Biochemist: A tryptophan on a proline-rich loop stands out in this site on the bacterial topology modulation protein. We start from a 63-residue minibinder.

Target: MPGHRVLIVGNSGAGKSTLARRLARDRDAHHLDLDPFAWQPTEPPERTPLDEAEREIRRSLAEHSRWVVEGCYADLVGILAAEADELIFLDVPVVVCQAHARARPWEPHKYATKDEQDRNLGMLLDWIAGYPTREGPLGRPAHEALFEGFEGTRRRVTAA

Starting binder: MSKRPWTDEEEEIFVAFLFMSRLYARLKARRGSSRSDRRFERVKRLYEIFARSYEKVLARRAQ

Co-folded model of the target and the binder:
Amino acid sequence: MPGHRVLIVGNSGAGKSTLARRLARDRDAHHLDLDPFAWQPTEPPERTPLDEAEREIRRSLAEHSRWVVEGCYADLVGILAAEADELIFLDVPVVVCQAHARARPWEPHKYATKDEQDRNLGMLLDWIAGYPTREGPLGRPAHEALFEGFEGTRRRVTAA
Amino acid sequence: MSKRPWTDEEEEIFVAFLFMSRLYARLKARRGSSRSDRRFERVKRLYEIFARSYEKVLARRAQ
């Protein structure tokens, strides 16, 4: 049976947040985006040490028996693997992820010029394209390893 | 891009900024006017810090 505690991983542009919101609504569950837990408020940005991130993530989930946690951080997702009932890998092709990124408009009030907006989209598209071979917790090899090692219900999604 | 390749540090700054800016925009749109909670304020703070870091990268690369 689909679990009460769901993990979602995948590339940027794979649809993690969209799926998480839908599942959270449909299952009356708490949606948690990992992005704010992954980074320290430092200049320059630094990844949060895992023990600190774990503590904050668990504190955030403590009053919720049902949850959907999503992110691209295999190290953070891995912290919750033993407690999760289901892992969904949005293993969506790069070109589809890139199409999703292009379809989301950048708001004009966030960028000073059109050239700035175009540069940031180009860099996002390049970031998405690097996923299949990216080393470390943000790449497809790490997400695949999480998926292969997960002992609960596993679902791989390859279509948008 | 014909400019020098981005360093790993510069790319990490960009990714942190990009992820946080997109989350901030999404949360801001859903909240409408000015009422805030702790999650929104944390994301806003992270966004503001990361935007400064990214602007410094852009400024250095413009030299």

Structural biologist: That tryptophan is target W39. The structures and effects we discuss all come from models, without experimental testing. Each candidate carries several binder replacements and is compared with the reference, the best design so far.

Biochemist: What happens with I to E at position 13, F to H at 19, M to H at 20 and F to T at 50?

Structural biologist: Binding is predicted to weaken sharply. On the first helix, H19 trades packing against target C72, Y73 and W127 for a hydrogen bond to D35. On the second, T50 loses target W39. Polar groups may replace too much nonpolar surface.

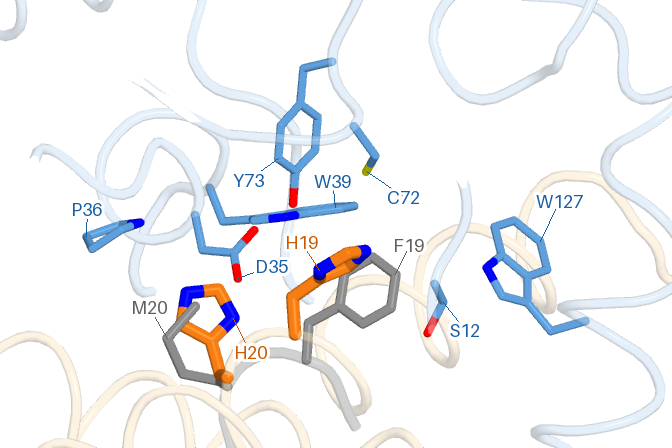
Binder replacements F to H at 19 and M to H at 20 near target D35 and W39, with old side chains gray, new ones orange and target residues blue. Only one of the repeated predictions is pictured each time, with dashes for its possible hydrogen bonds; a bond that most other predictions lack is treated as absent in the text.

Biochemist: And E to R at 11, V to N at 15, R to E at 30 and K to H at 56?

Structural biologist: This candidate underperforms badly in silico. R11 only grazes target W127, N15 puts a polar amide against that ring, and H56 loses the salt bridge to target E43.

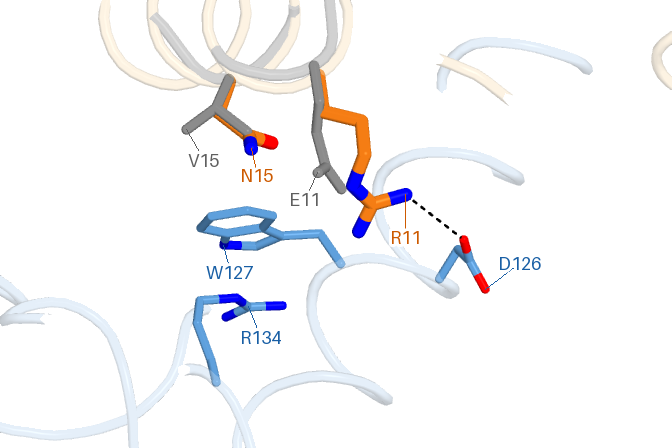
V to N at 15 and E to R at 11 near target W127.

Biochemist: Take R to E at 4, F to I at 19, R to E at 30 and A to K at 51.

Structural biologist: The predicted effect is about neutral. I19 leaves target C72, Y73 and W127 for D35, so the phenylalanine looks dispensable. The other new side chains make no lasting contact.

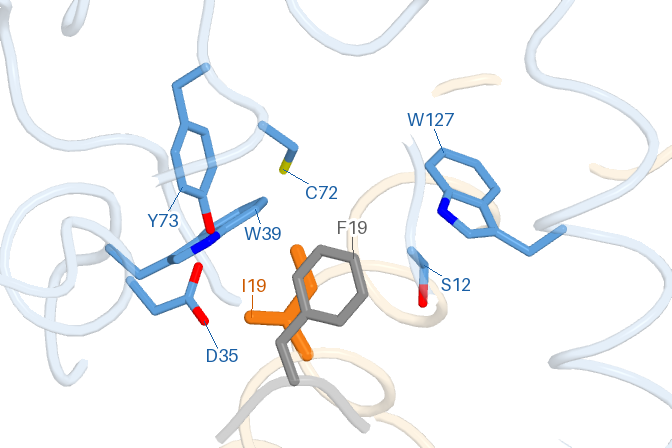
F to I at 19 near target D35 and Y73.

Biochemist: What about A to L at 16, R to E at 30, K to A at 56 and L to Y at 58?

Structural biologist: The predicted effect is strongly negative, and the binder cannot be placed reliably. A16 nestles against target W39 and P45, where leucine may not fit.

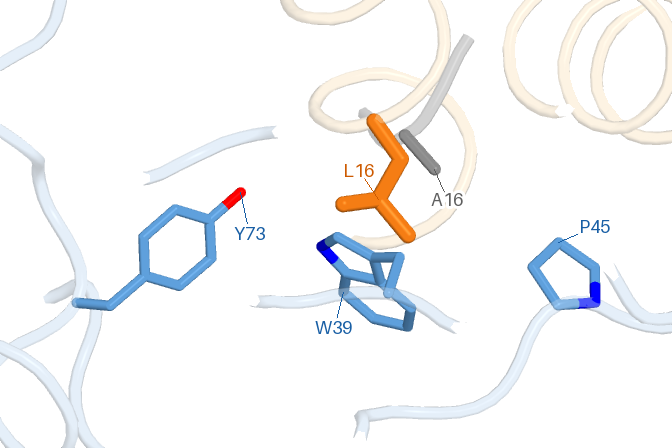
A to L at 16 near target W39 and P45.

Biochemist: Suppose we have V to W at 15, F to Q at 19, S to Y at 21 and R to N at 39.

Structural biologist: Predicted binding hardly changes. W15 keeps target W127 and reaches S12, and Y21 hydrogen-bonds to the target's E107 backbone, perhaps offsetting the packing Q19 gives up.

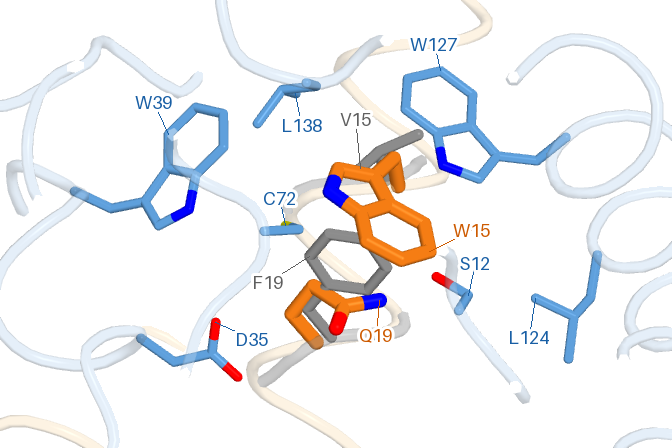
V to W at 15 and F to Q at 19 near target S12 and W127.

Biochemist: How about A to L at 16, L to Y at 46, R to H at 52 and S to R at 53?

Structural biologist: It underperforms severely in silico, with no trustworthy bound arrangement. Larger residues could crowd the target loop, where L46 meets P36 and P41, and both A16 and S53 meet P45.

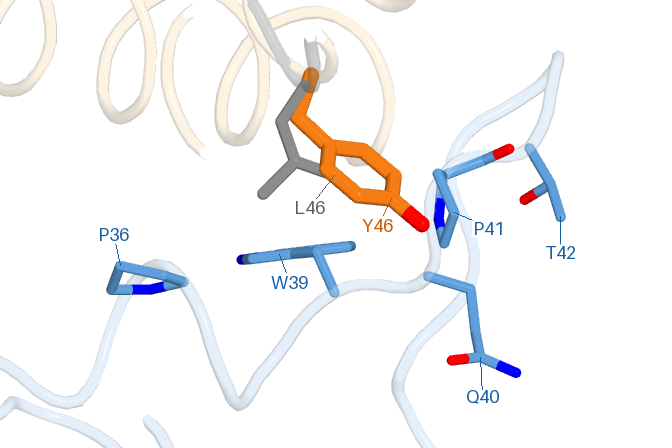
L to Y at 46, laid onto the earlier design's pose, near target P36 and P41.

Biochemist: And R to Q at 22, F to Y at 50, S to A at 53 and L to P at 58?

Structural biologist: Much weaker binding is predicted. Y50 gains a hydrogen bond to the target's Q40 backbone, but Q22 loses target W106 and binder Y54 loses its bond to N120. Proline might distort the second helix.

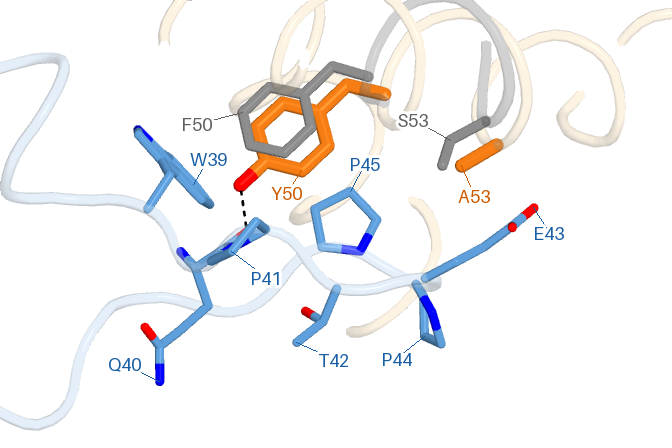
F to Y at 50 and S to A at 53 near target Q40 and P45.

Biochemist: What follows from A to I at 16, R to W at 30, F to L at 50 and R to N at 52?

Structural biologist: A large negative effect is predicted, and placement is uncertain. Enlarging A16 again accompanies an unresolved complex, suggesting little room beside target W39, though F50 also changes there.

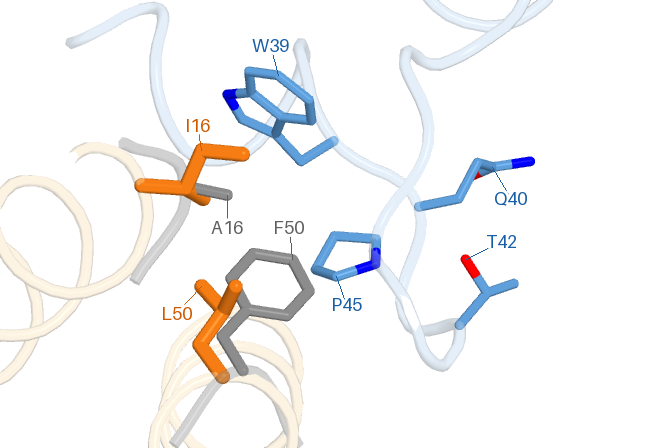
F to L at 50 and A to I at 16 near target W39 and P45.

Biochemist: Consider E to K at 9, F to Y at 14, R to N at 22 and L to K at 58.

Structural biologist: It matches the reference in silico. N22 swaps a like-charge encounter with target R104 for hydrogen bonds to R104 and K110. Y14 bonds to the target backbone at N120 and L124, and K58 pairs with target E116. The contacts don't explain why nothing is gained.

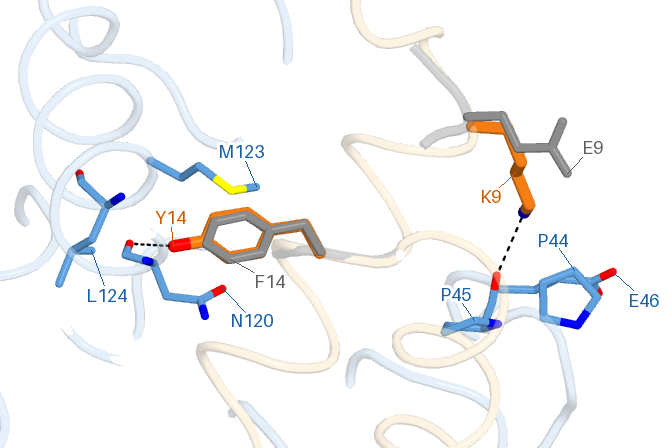
F to Y at 14 and E to K at 9 near target N120, L124 and P45.

Biochemist: What of E to M at 11, F to M at 14, M to Q at 20 and R to K at 26?

Structural biologist: Binding is predicted to weaken greatly. The methionines preserve packing on target W127 and M123, but K26 loses the salt bridge to target D33 while remaining near positive R21. Arginine's reach may matter.

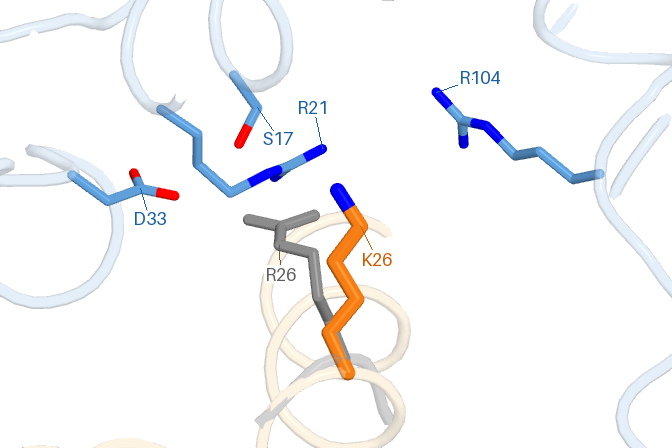
R to K at 26 near target D33 and R21.

Biochemist: And F to Y at 19, L to G at 46, R to Q at 52 and Y to F at 54?

Structural biologist: The candidate underperforms by a wide margin in silico. G46 has no side chain to cover target P36 and P41, and Q52 drops the salt bridge to target E43. Both losses plausibly loosen the second helix's hold.

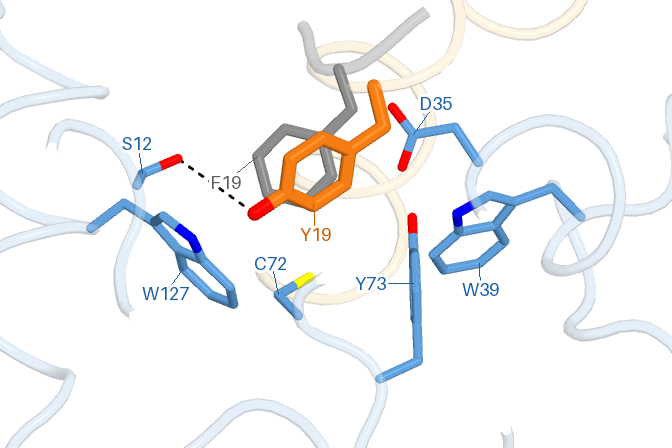
F to Y at 19 near target D35 and C72.

Biochemist: Then W to F at 6, L to V at 46, F to M at 50 and Y to L at 54?

Structural biologist: The predicted effect is heavily negative, with no dependable pose. Smaller residues may leave gaps at target M123, P36, P41 and W39, which W6, L46 and F50 cover in the reference.

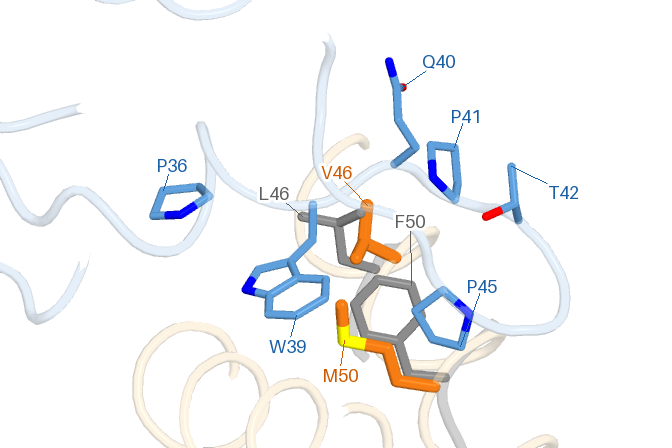
F to M at 50 and L to V at 46 near target W39 and P41.

Biochemist: What about E to R at 12, M to I at 20, R to D at 22 and A to G at 25?

Structural biologist: This candidate is predicted to strengthen binding and becomes the reference, with all four replacements retained. D22 forms salt bridges with target R104 and K110, where arginine faced a like charge. R12 keeps target W39 and adds a hydrogen bond to the P45 backbone, while I20 stays against D35. Charge matching probably helps, although its share isn't isolated.

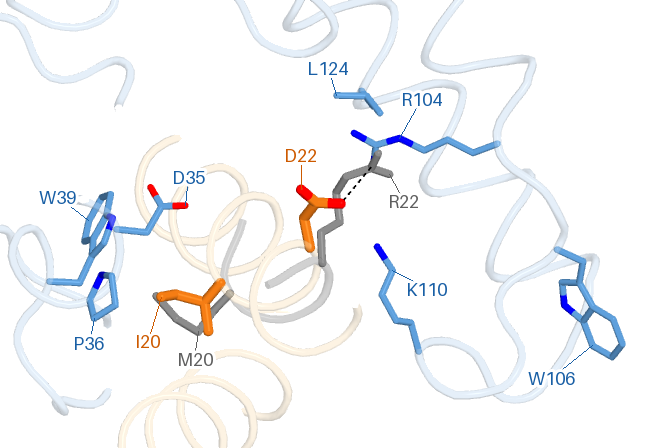
R to D at 22 and M to I at 20 near target R104, K110 and D35.

Biochemist: How does it respond to R to M at 26, R to F at 39, R to Q at 42 and I to V at 49?

Structural biologist: Predicted binding weakens. M26 gives up the salt bridge to target D33 and the hydrogen bond to S17. Q42 loses its bond to the target's P36 backbone, and the shorter V49 misses P41.

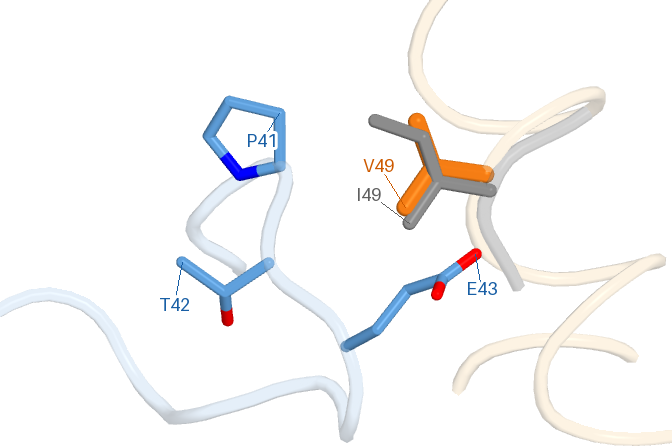
I to V at 49 near target P41, T42 and E43.

Biochemist: And F to W at 14, V to L at 15, R to K at 45 and F to Y at 50?

Structural biologist: It underperforms markedly in silico. W14 and Y50 add hydrogen bonds to target N120 and the Q40 backbone, yet K45 leaves target P41, and binder E11 and F19 lose W127. The larger side chains may displace neighbouring packing.

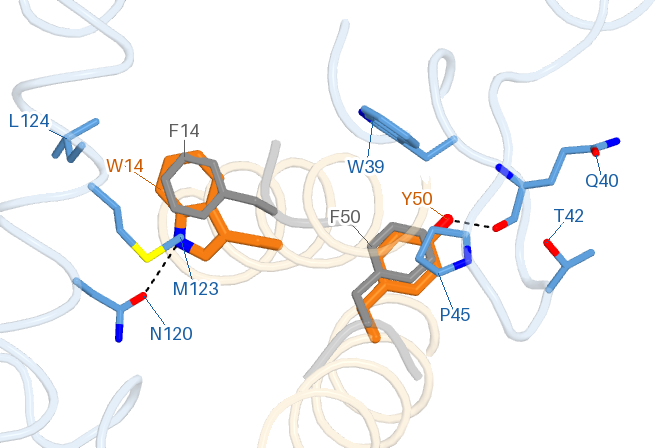
F to Y at 50 and F to W at 14 near target Q40 and N120.

Biochemist: Take I to T at 13, L to D at 18, R to I at 39 and Y to F at 54.

Structural biologist: It outperforms the reference in silico and takes its place, carrying all four forward. D18 adds a salt bridge to target R104 while still touching L124, plausibly suiting this positive patch better than leucine. I39 gains nonpolar contact with target F37. T13 keeps target P45, and F54 keeps M123 despite losing the N120 hydrogen bond.

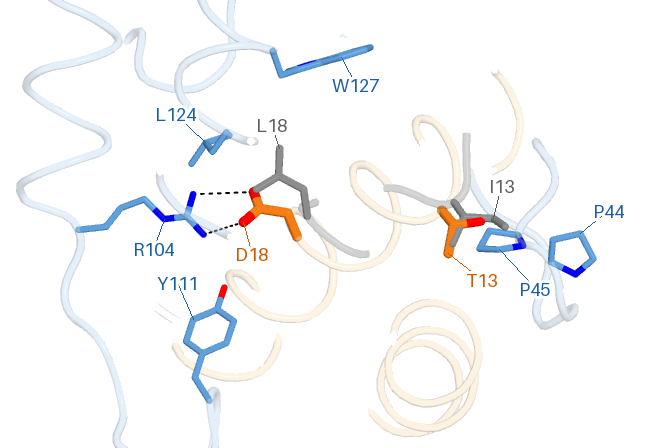
L to D at 18 and I to T at 13 near target R104 and P45.

Biochemist: What about R to L at 12, V to F at 15, F to K at 19 and S to D at 21?

Structural biologist: No clear change in binding is predicted. F15 extends from target W127 to W39, C72 and L138, and D21 pairs with target K110. These gains may be cancelled by L12 losing the salt bridge to target E46 and K19 approaching positive target K16.

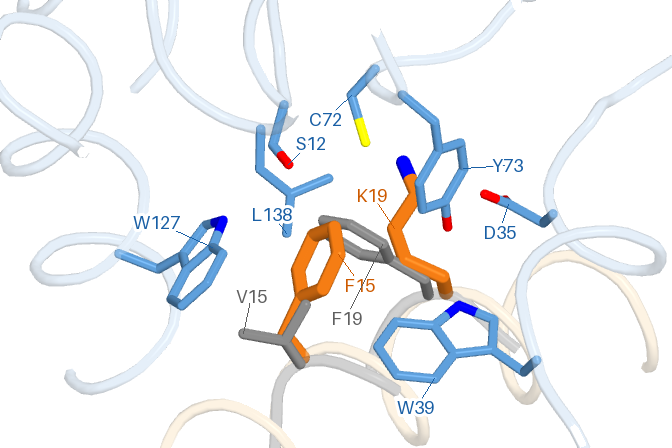
V to F at 15 and F to K at 19 near target W127 and D35.

Biochemist: And F to V at 14, K to Q at 28, F to H at 50 and R to A at 52?

Structural biologist: Here the predicted effect is negative. V14 no longer reaches target L124, and A52 cannot pair with target E43. H50 keeps target W39 and P45 and bonds to the Q40 backbone, apparently without compensating.

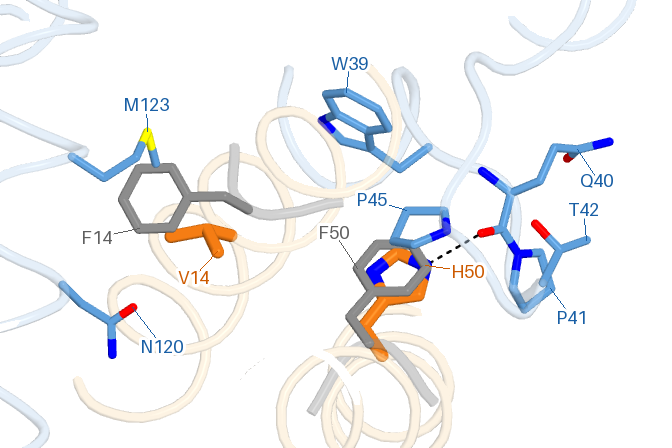
F to H at 50 and F to V at 14 near target W39 and M123.

Biochemist: What about W to L at 6, T to F at 13, G to H at 25 and L to Q at 58?

Structural biologist: This one underperforms in silico. H25 gains contact with target H109 and K110, but binder R12 loses target W39 and the P45 backbone bond. Added bulk may shift the first helix.

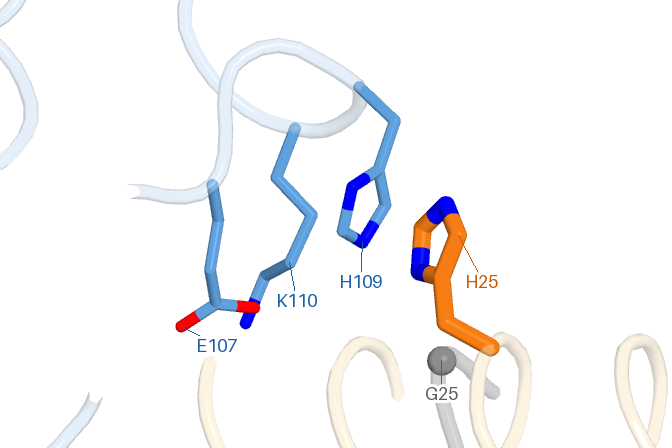
G to H at 25 near target H109 and K110.

Biochemist: Which design comes out best overall?

Structural biologist: The one with R12, T13, D18, I20, D22, G25, I39 and F54, which outperforms the start in silico and has a confidently predicted interface.

Final binder: MSKRPWTDEEERTFVAFDFISDLYGRLKARRGSSRSDRIFERVKRLYEIFARSFEKVLARRAQ

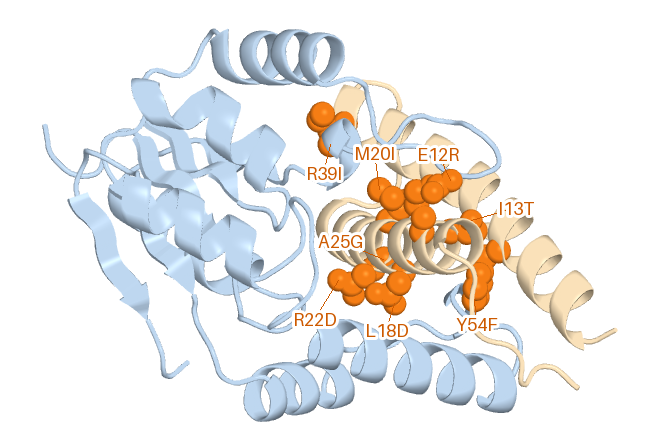
The final complex, with the target pale blue, the binder pale orange and side chains differing from the start as orange spheres.

Biochemist: So what does this target want?

Structural biologist: The predictions favor close nonpolar packing flanked by matched charges, though grouped replacements leave individual contributions uncertain. The target loop from P36 to P45 suits a small A16 and hydrophobic L46, I49 and F50. The target helix bearing M123, L124 and W127 suits aromatics at binder positions 6, 14 and 54 and a nonpolar residue at 15.

Acidic binder residues at 18 and 22 complement target R104, while binder R12, R26, R52 and K56 pair with target E46, D33 and E43. Binder position 19 accepts several chemistries. The predictions argue against enlarging A16, replacing L46 or F50, removing the salt bridges to target D33 and E43, or sacrificing packing for an extra hydrogen bond.